# Substitutions at a minibinder interface with an Fe/B12 periplasmic-binding protein

The starting design is an 87-residue minibinder that sits against a bacterial Fe/B12 periplasmic-binding domain-containing protein, using two helices, several loops and parts of two strands.

Target sequence: MSLSASLPRRIVCLTEETTEILYLLGEEDRIVGISGFTVRPPRARREKPKVSAFTSAKIERIVALKPDMGLGFSDLQADIAADLIRQGMTVLVFNQRSVDEILSLIRILGGLVGAQVRAESLVSDYSSRIAQCREISSQQLRRPRVYFEEWDDPPISAIDGCPN

Starting binder: SEWYEFILLSTIAPYIRIFIRKNDDEPGSYDVIAIIKQELLDEVKGDDEDMAGKSKDELLQSLVAFLKHPVRHHLKGAPFKMKVILV

Modelled complex:
Amino acid sequence: MSLSASLPRRIVCLTEETTEILYLLGEEDRIVGISGFTVRPPRARREKPKVSAFTSAKIERIVALKPDMGLGFSDLQADIAADLIRQGMTVLVFNQRSVDEILSLIRILGGLVGAQVRAESLVSDYSSRIAQCREISSQQLRRPRVYFEEWDDPPISAIDGCPN
Amino acid sequence: SEWYEFILLSTIAPYIRIFIRKNDDEPGSYDVIAIIKQELLDEVKGDDEDMAGKSKDELLQSLVAFLKHPVRHHLKGAPFKMKVILV
């Protein structure tokens, strides 16, 4: 018995992050449509049709691709999600707003496509990169004082990306 | 008020910088500047048949709507005005 036979086979990624993650998991053959703002991996733009642009989507084209699942983002795409649901599509809408929630998204997608081992490896790799970036930043952190002095406004300073 | 940089968590972040400050003239509100490399819009528009039906202005409007979303969440719903600068 193959559990993969019950997993989604034709996925429309309305978000750039879901496209990149599925490619990194080696599950890109399931992708039948992507966001027009997809930039990573660069080959995705050549390999997959573009069907959306954040707040807009080519609903008829999406339906013609016969997807069994759509992946969207927050209330930004609520109207798109509603349209796809009315067409009978299964839609998952994610609300990631932090690095930790992006790691959770990777795990969720891994479970969705049966790539849980690869998803945990990817999460571990990203966690190591994040820890390394935080270590370097804490050693060399400075507020940028004057980034855009050629602007007619006061100097700009950066906020540390690690609140608390 | 001083400008600070808002870090966008998105695959398109390399093309975009966002700066925020409190508006000294309207307490409780904010000024936002989004600096967007035209390269992103050019790459998205390109000669791609899938995107041929959308103007660069339409793509920019969609992008701006997307950028306002995490900013609004960051500011906990406080009012803000966003100026967009294409570079």
């Amino acid at each position: 018995m193959s559990l993969s036979a019950s997993l989604p086979r034709r996925i429309v990624c309305l978000t750039e992050e879901t496209t990149e993650i599925l490619y990194l998991l080696g599950e890109e053959d399931r992708i039948v449509g992507i966001s027009g703002f997809t930039v990573r991996p660069p080959r995705a733009r050549r390999e997959k049709p573009k069907v959306s642009a954040f707040t807009s989507a080519k609903i008829e084209r999406i339906v013609a691709l016969k997807p069994d699942m759509g992946l969207g983002f927050s209330d930004l795409q609520a109207d798109i999600a509603a349209d796809l649901i009315r067409q009978g599509m299964t839609v998952l809408v994610f609300n990631q707003r932090s690095v930790d929630e992006i790691l959770s998204l990777i795990r969720i997608l891994g479970g969705l496509v049966g790539a849980q081992v690869r998803a945990e490896s990817l999460v571990s790799d990203y966690s190591s990169r994040i820890a390394q970036c935080r270590e370097i930043s804490s050693q060399q952190l400075r507020r940028p004082r004057v980034y855009f002095e050629e602007w007619d406004d006061p100097p700009i300073s950066a906020i540390d990306g690690c609140p608390n | 008020s001083e400008w600070y940089e808002f870090i966008l968590l998105s695959t398109i972040a390399p093309y975009i910088r966002i700066f925020i400050r409190k508006n000294d003239d309207e307490p409780g509100s904010y000024d936002v500047i989004a600096i967007i490399k035209q390269e992103l819009l050019d790459e998205v528009k390109g000669d791609d048949e899938d995107m041929a039906g959308k103007s660069k202005d339409e793509l920019l409007q969609s992008l701006v709507a997307f950028l306002k979303h995490p900013v609004r969440h960051h500011l906990k719903g406080a009012p803000f005005k966003m100026k967009v600068i294409l570079v």

The binder's S10 and T11 hydrogen-bond to target E17, while its D48 and D50 face a basic patch of target R45, K50 and R61. Its second helix covers target F37, F54 and L76 and reaches target D75 and R97. All structures and outcomes here are computed predictions, untested by experiment.

## 1. Y4F, I7P and E43I

Binder Y4 and I7 have no consistent partners, and E43, in the first helix, only brushes target V39 and R45. With these substitutions, the modelled complex seems more tightly bound, so this becomes the baseline.

I43 rests against target R45 and hydrogen-bonds to it through its own backbone. The binder repositions, bringing its I12 against target V39. Isoleucine may suit the hydrocarbon stretch of arginine, but F4 and P7 could contribute indirectly.

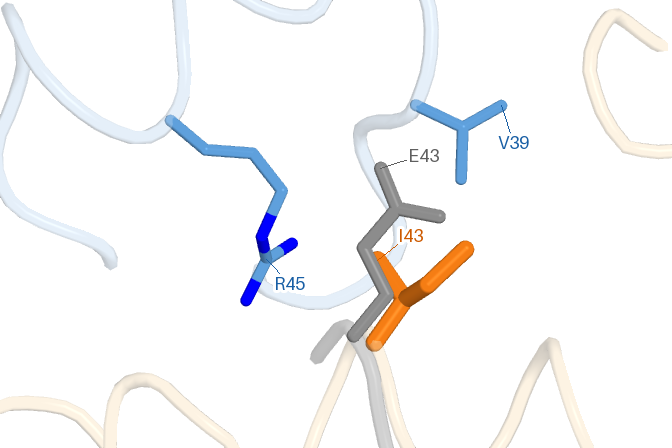
E43I, with the old side chain in gray, the new one in orange, and target V39 and R45 in blue. These views use one predicted model apiece and draw its polar contacts as dashes; only those that persist from model to model count as bonds in the text.

## 2. K54Y

Binder loop residue K54 hydrogen-bonds to target S56. After K54Y, the binder is predicted to gain affinity over the baseline, and the substitution is kept.

Y54 retains that bond and also lies against target A53. As the binder resettles, its S62 gains hydrogen bonds to target T55. Tyrosine probably helps by adding a packing surface while still offering a polar tip.

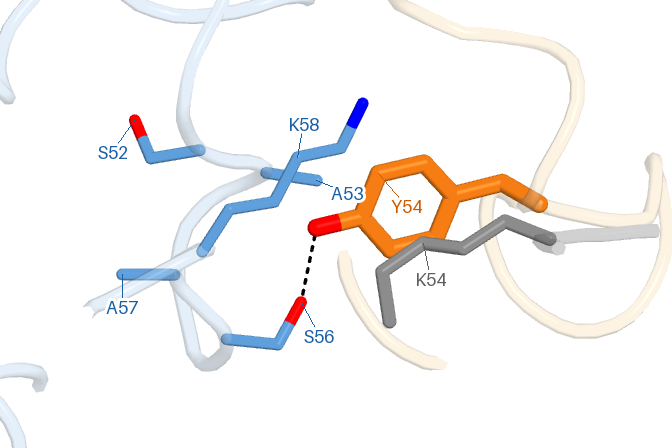
K54Y beside target A53, S56 and K58.

## 3. S62D, H69N and P70Q

In the binder's second helix, S62 hydrogen-bonds to target A53 and T55, H69 contacts target F73, S74, D75 and R97, and P70 has no regular partner. Per the model, the trio probably boosts affinity, making it the new baseline.

In an adjusted pose, D62 hydrogen-bonds to the backbone of target F54 and T55 and to the T55 side chain. N69 bonds to target D75 and R97 and touches L76, while Q70 makes only glancing contact. A carboxylate suits backbone NH groups, although no substitution can be credited alone.

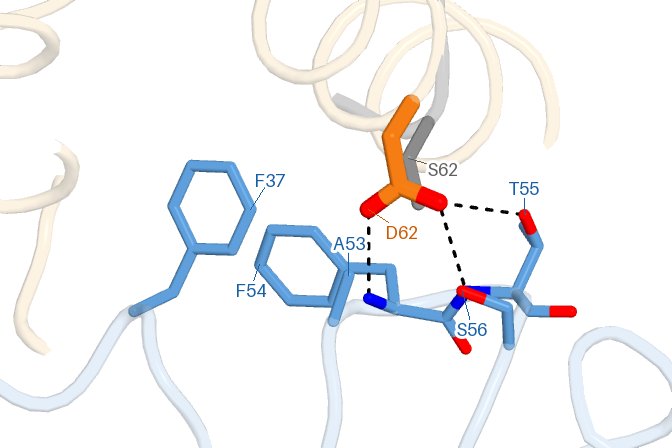
S62D beside target A53, F54 and T55.

## 4. E5R, L9H and I85R

Binder loop residue L9 nestles against target S98, V99 and I102, while E5 is unengaged and I85 grazes target P155. With these substitutions, the predicted complex seems just as tightly bound, so the baseline stays.

H9 contacts target R97 and S98 but leaves V99 and I102. R5 reaches target Y147, and R85 has no partner. The new contacts may offset the lost hydrophobic ones.

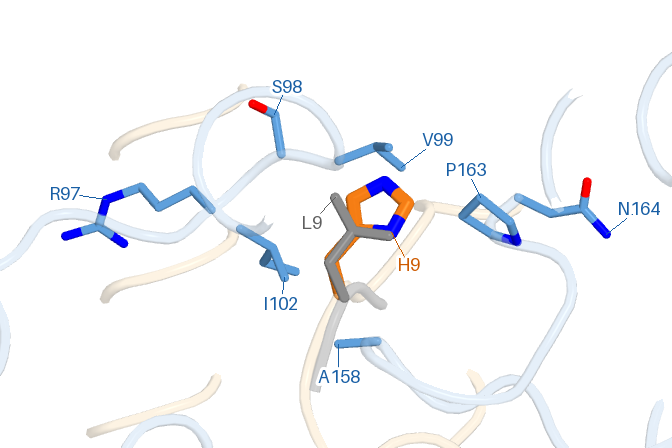
L9H among target R97, S98, V99 and I102.

## 5. L8E, I43F and N69D

Binder L8 makes no lasting contact, I43 leans on target R45, and N69 hydrogen-bonds to target D75 and R97. After these substitutions, the binder is expected to lose affinity, and they are dropped.

D69 forms a salt bridge with target R97 but puts a negative charge beside target D75. F43 touches target V39 and R45 without the backbone bond, and binder S10 and T11 lose their hydrogen bonds to target E17. Repulsion at D69 is a plausible cause, though it is not isolated.

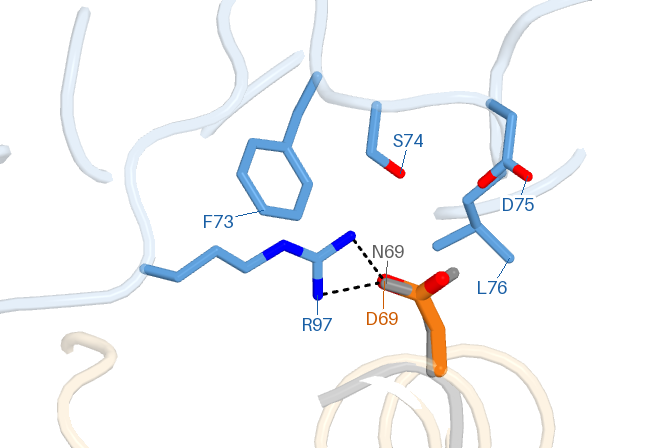
N69D near target D75, L76 and R97.

## 6. F19K, L59I and A65Q

Binder F19 has no stable partner in this baseline, L59 touches target F37, and A65 skims target T55 and L76. Per the model, this set probably leaves affinity unchanged, and it is not kept.

I59 still covers target F37, K19 is unengaged and Q65 remains peripheral. Preserved hydrophobic packing may explain the tie, despite some contacts lost elsewhere as the binder moves.

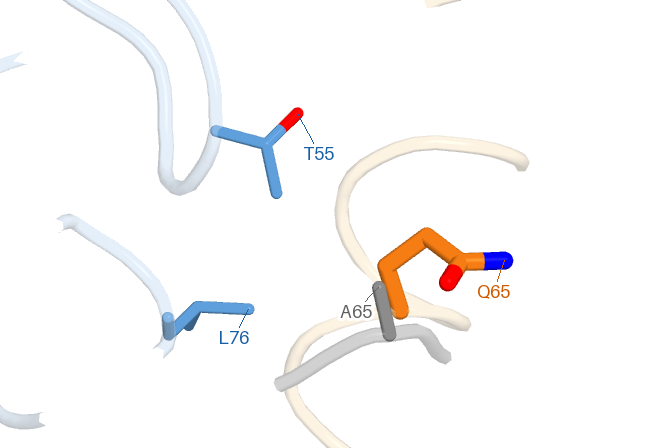
A65Q next to target T55 and L76.

## 7. F4Y, E39K and N69H

Of these binder residues, only N69 engages the target, at D75, L76 and R97. With the substitutions, the computed complex seems about as tight, leaving the baseline in place.

H69 keeps target D75 and L76 and trades the R97 hydrogen bond for one to S74. Either neutral polar side chain appears to suit this site.

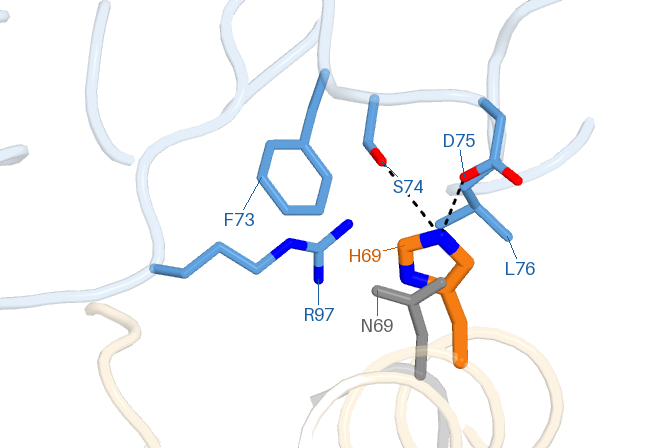
N69H with target S74, D75, L76 and R97.

## 8. E58D, N69H and Q70N

Along the binder's second helix, E58 has no partner, N69 bridges target D75 and R97, and Q70 brushes target F73 and R97. After these substitutions, predicted affinity is on par with the baseline, which stands.

H69 hydrogen-bonds to target S74, D75 and R97, while N70 stays marginal. This second tie suggests that asparagine at 69 is not essential to the gain in trial 3.

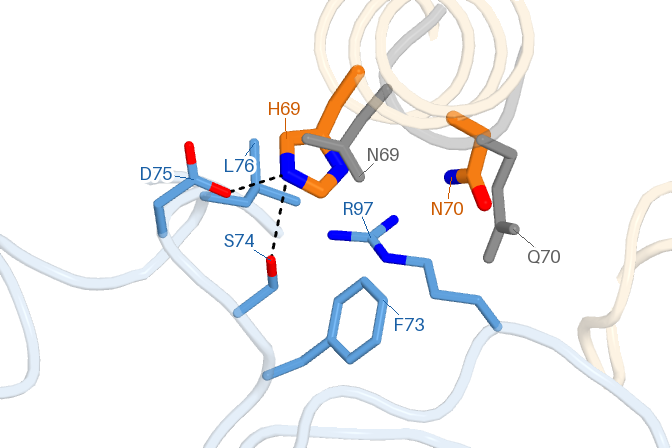
N69H and Q70N near target F73, S74, D75 and R97.

## 9. I12L

Binder loop residue I12 lies against target V39 and F54. Per the model, I12L probably does not alter affinity, so isoleucine stays.

Leucine touches both residues too, as fits a hydrophobic side chain of equal size. Elsewhere, binder S10 loses its hydrogen bond to target E17, and binder R17 gains one to target Y147.

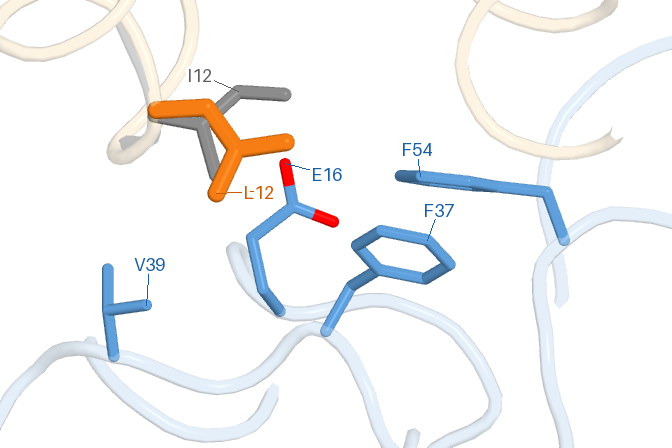
I12L beside target V39 and F54.

## 10. Y15M

Binder loop residue Y15 rests on target V39. With Y15M, the modelled complex seems just as tightly bound, and the baseline is unchanged.

Methionine makes the same contact, which suggests that nonpolar surface is enough here, without the ring or hydroxyl.

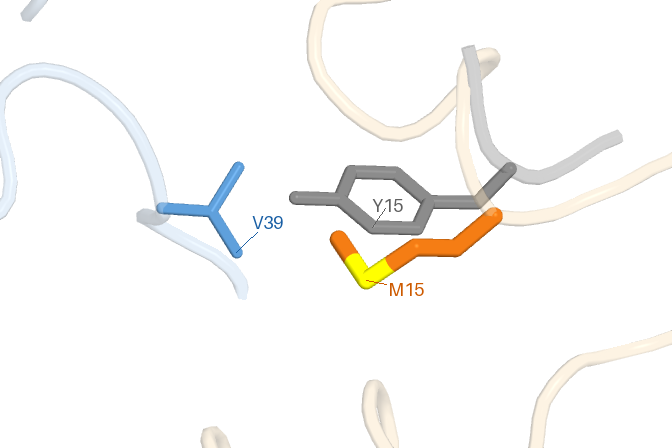
Y15M next to target V39.

## 11. I12V, D47G and R72K

Binder I12 contacts target V39 and F54, D47 is unpaired, and R72 forms a salt bridge with target D75. After these substitutions, the binder is expected to match the baseline in affinity, and none is adopted.

K72 preserves the salt bridge, while the smaller V12 only grazes target F37 and V39. The contacts do not explain why the reduced packing is tolerated.

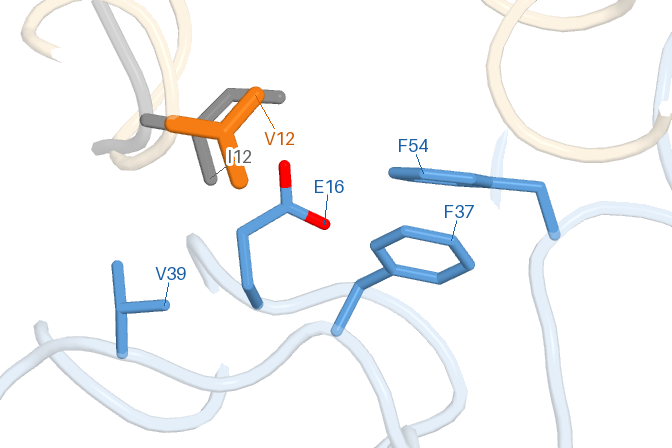
I12V near target F37, V39 and F54.

## 12. D31W, V44L and F66T

Binder D31 has no partner, V44 fits against target G36 and F37, and F66 spans target F54, F73 and L76. Per the model, these substitutions probably lower affinity, so they are discarded.

L44 loses target G36, T66 loses target F73, and W31 adds no contact. Binder I12 and L59 also come away from target F54 and F37, respectively. Poorer coverage of this aromatic surface is a likely cause, but the blame cannot be assigned to one substitution.

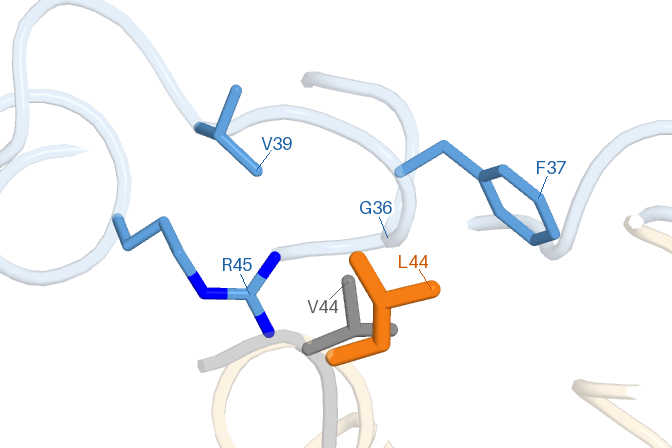
V44L beside target G36, F37 and R45.

## 13. I35M, I43F and D62Q

Binder I35 is currently unengaged, I43 contacts target R45, and D62 hydrogen-bonds to target F54 and T55. With this set, the predicted complex seems equally tight, so the baseline holds.

Q62 bonds to the same target loop and extends to S56. M35 reaches target W151 and F43 touches target V39 and R45, while binder H73 loses its hydrogen bonds. The gains and losses may cancel.

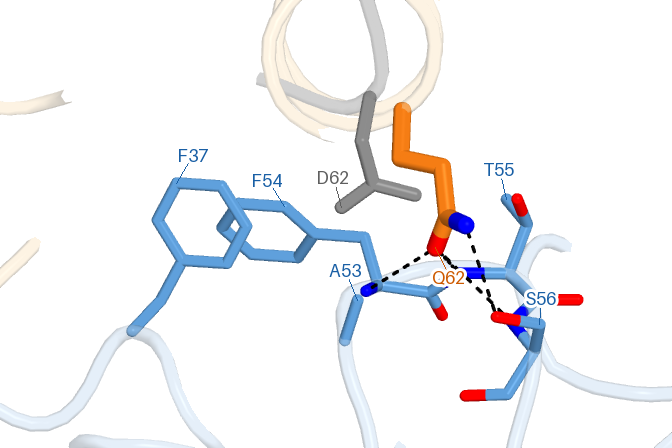
D62Q alongside target F54, T55 and S56.

## 14. F4Y, L9M and I85L

Binder L9 touches target S98, V99 and I102, whereas F4 and I85 make little or no contact. After these substitutions, computed affinity is level with the baseline, which is retained.

M9 contacts target R97, S98 and I102, and neither Y4 nor L85 engages. Flexible methionine seems an adequate stand-in for leucine.

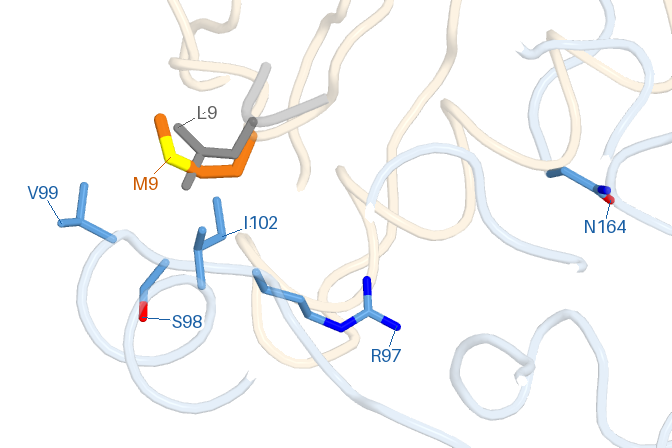
L9M among target R97, S98, V99 and I102.

## 15. E39K, V44A and D62S

Binder E39 lacks a partner, V44 meets target G36, F37 and R45, and D62 lies along target A53 to T55. Per the model, the combination probably does not change affinity, and it is not carried forward.

A44 keeps target F37 and the backbone bond to R45, while S62 hydrogen-bonds to target A53 and T55. The binder moves, bringing its L40 and L41 onto target F37, which may compensate for the smaller side chains.

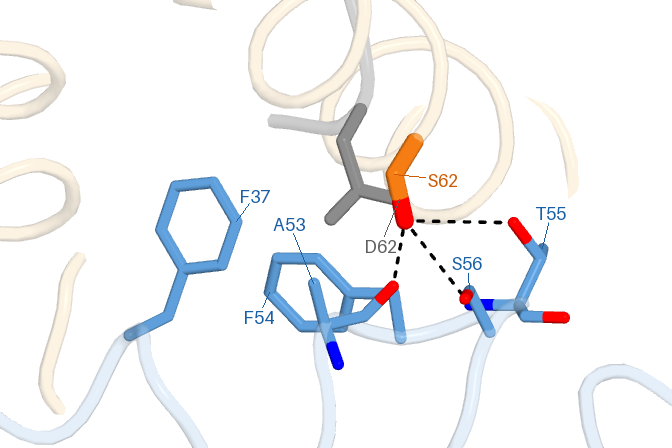
D62S beside target A53, F54 and T55.

## 16. I12W

Binder I12 sits against target V39 and F54. With I12W, the modelled complex seems more loosely bound, so isoleucine remains.

W12 contacts target E16, F37 and V39 and hydrogen-bonds to the F37 backbone. However, it leaves target F54, and binder S10 and T11 lose their hold on target E17. Since leucine and valine are tolerated, the bulky ring probably displaces the loop.

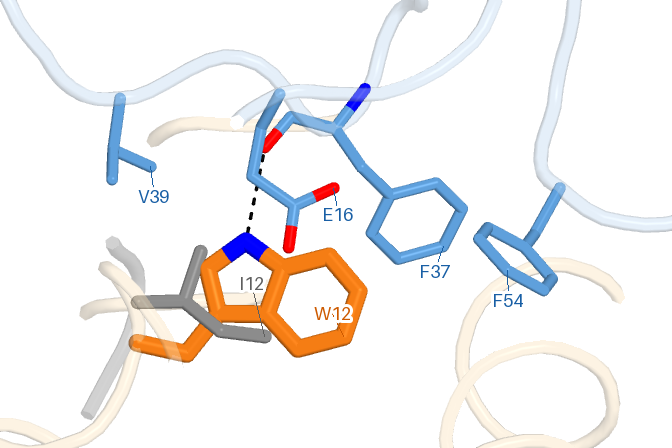
I12W among target E16, F37, V39 and F54.

## What this target wants from a binder

The best design comes from trial 3 and carries Y4F, I7P, E43I, K54Y, S62D, H69N and P70Q. It is predicted to bind far better than the start, with a confidently modelled interface.

Final binder: SEWFEFPLLSTIAPYIRIFIRKNDDEPGSYDVIAIIKQELLDIVKGDDEDMAGYSKDELLQDLVAFLKNQVRHHLKGAPFKMKVILV

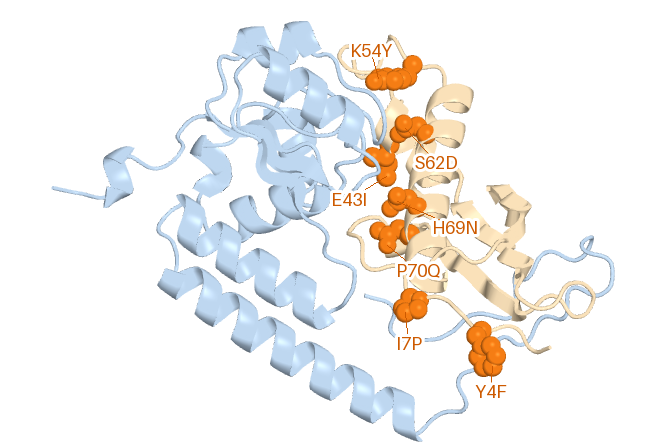
The final complex, with the target in pale blue, the binder in pale orange, and side chains that differ from the start as orange spheres.

The predictions favor hydrophobic cover over target F37, V39, F54, F73 and L76, supplied by binder I12, Y15, V44, L59, L63 and F66. Position 12 suits a modest aliphatic side chain, and 15 accepts methionine. Tyrosine at binder position 54, combining packing with a hydrogen bond, is the only gain traced to a single substitution.

Around that core, they favor matched polar groups. Binder position 62 suits a hydrogen-bonding partner for target T55 (aspartate, with glutamine or serine tolerated in combinations), 69 suits asparagine or histidine, and 72 pairs with target D75 as arginine or lysine. Binder S10 and T11 hold target E16 and E17, and binder D48 and D50 complement the basic patch, though none of these four is varied.

The predictions argue against tryptophan at binder position 12. Less certainly, because the substitutions come in groups, they also disfavor a negative charge at 69 and the pairing of a larger residue at 44 with loss of the aromatic ring at 66.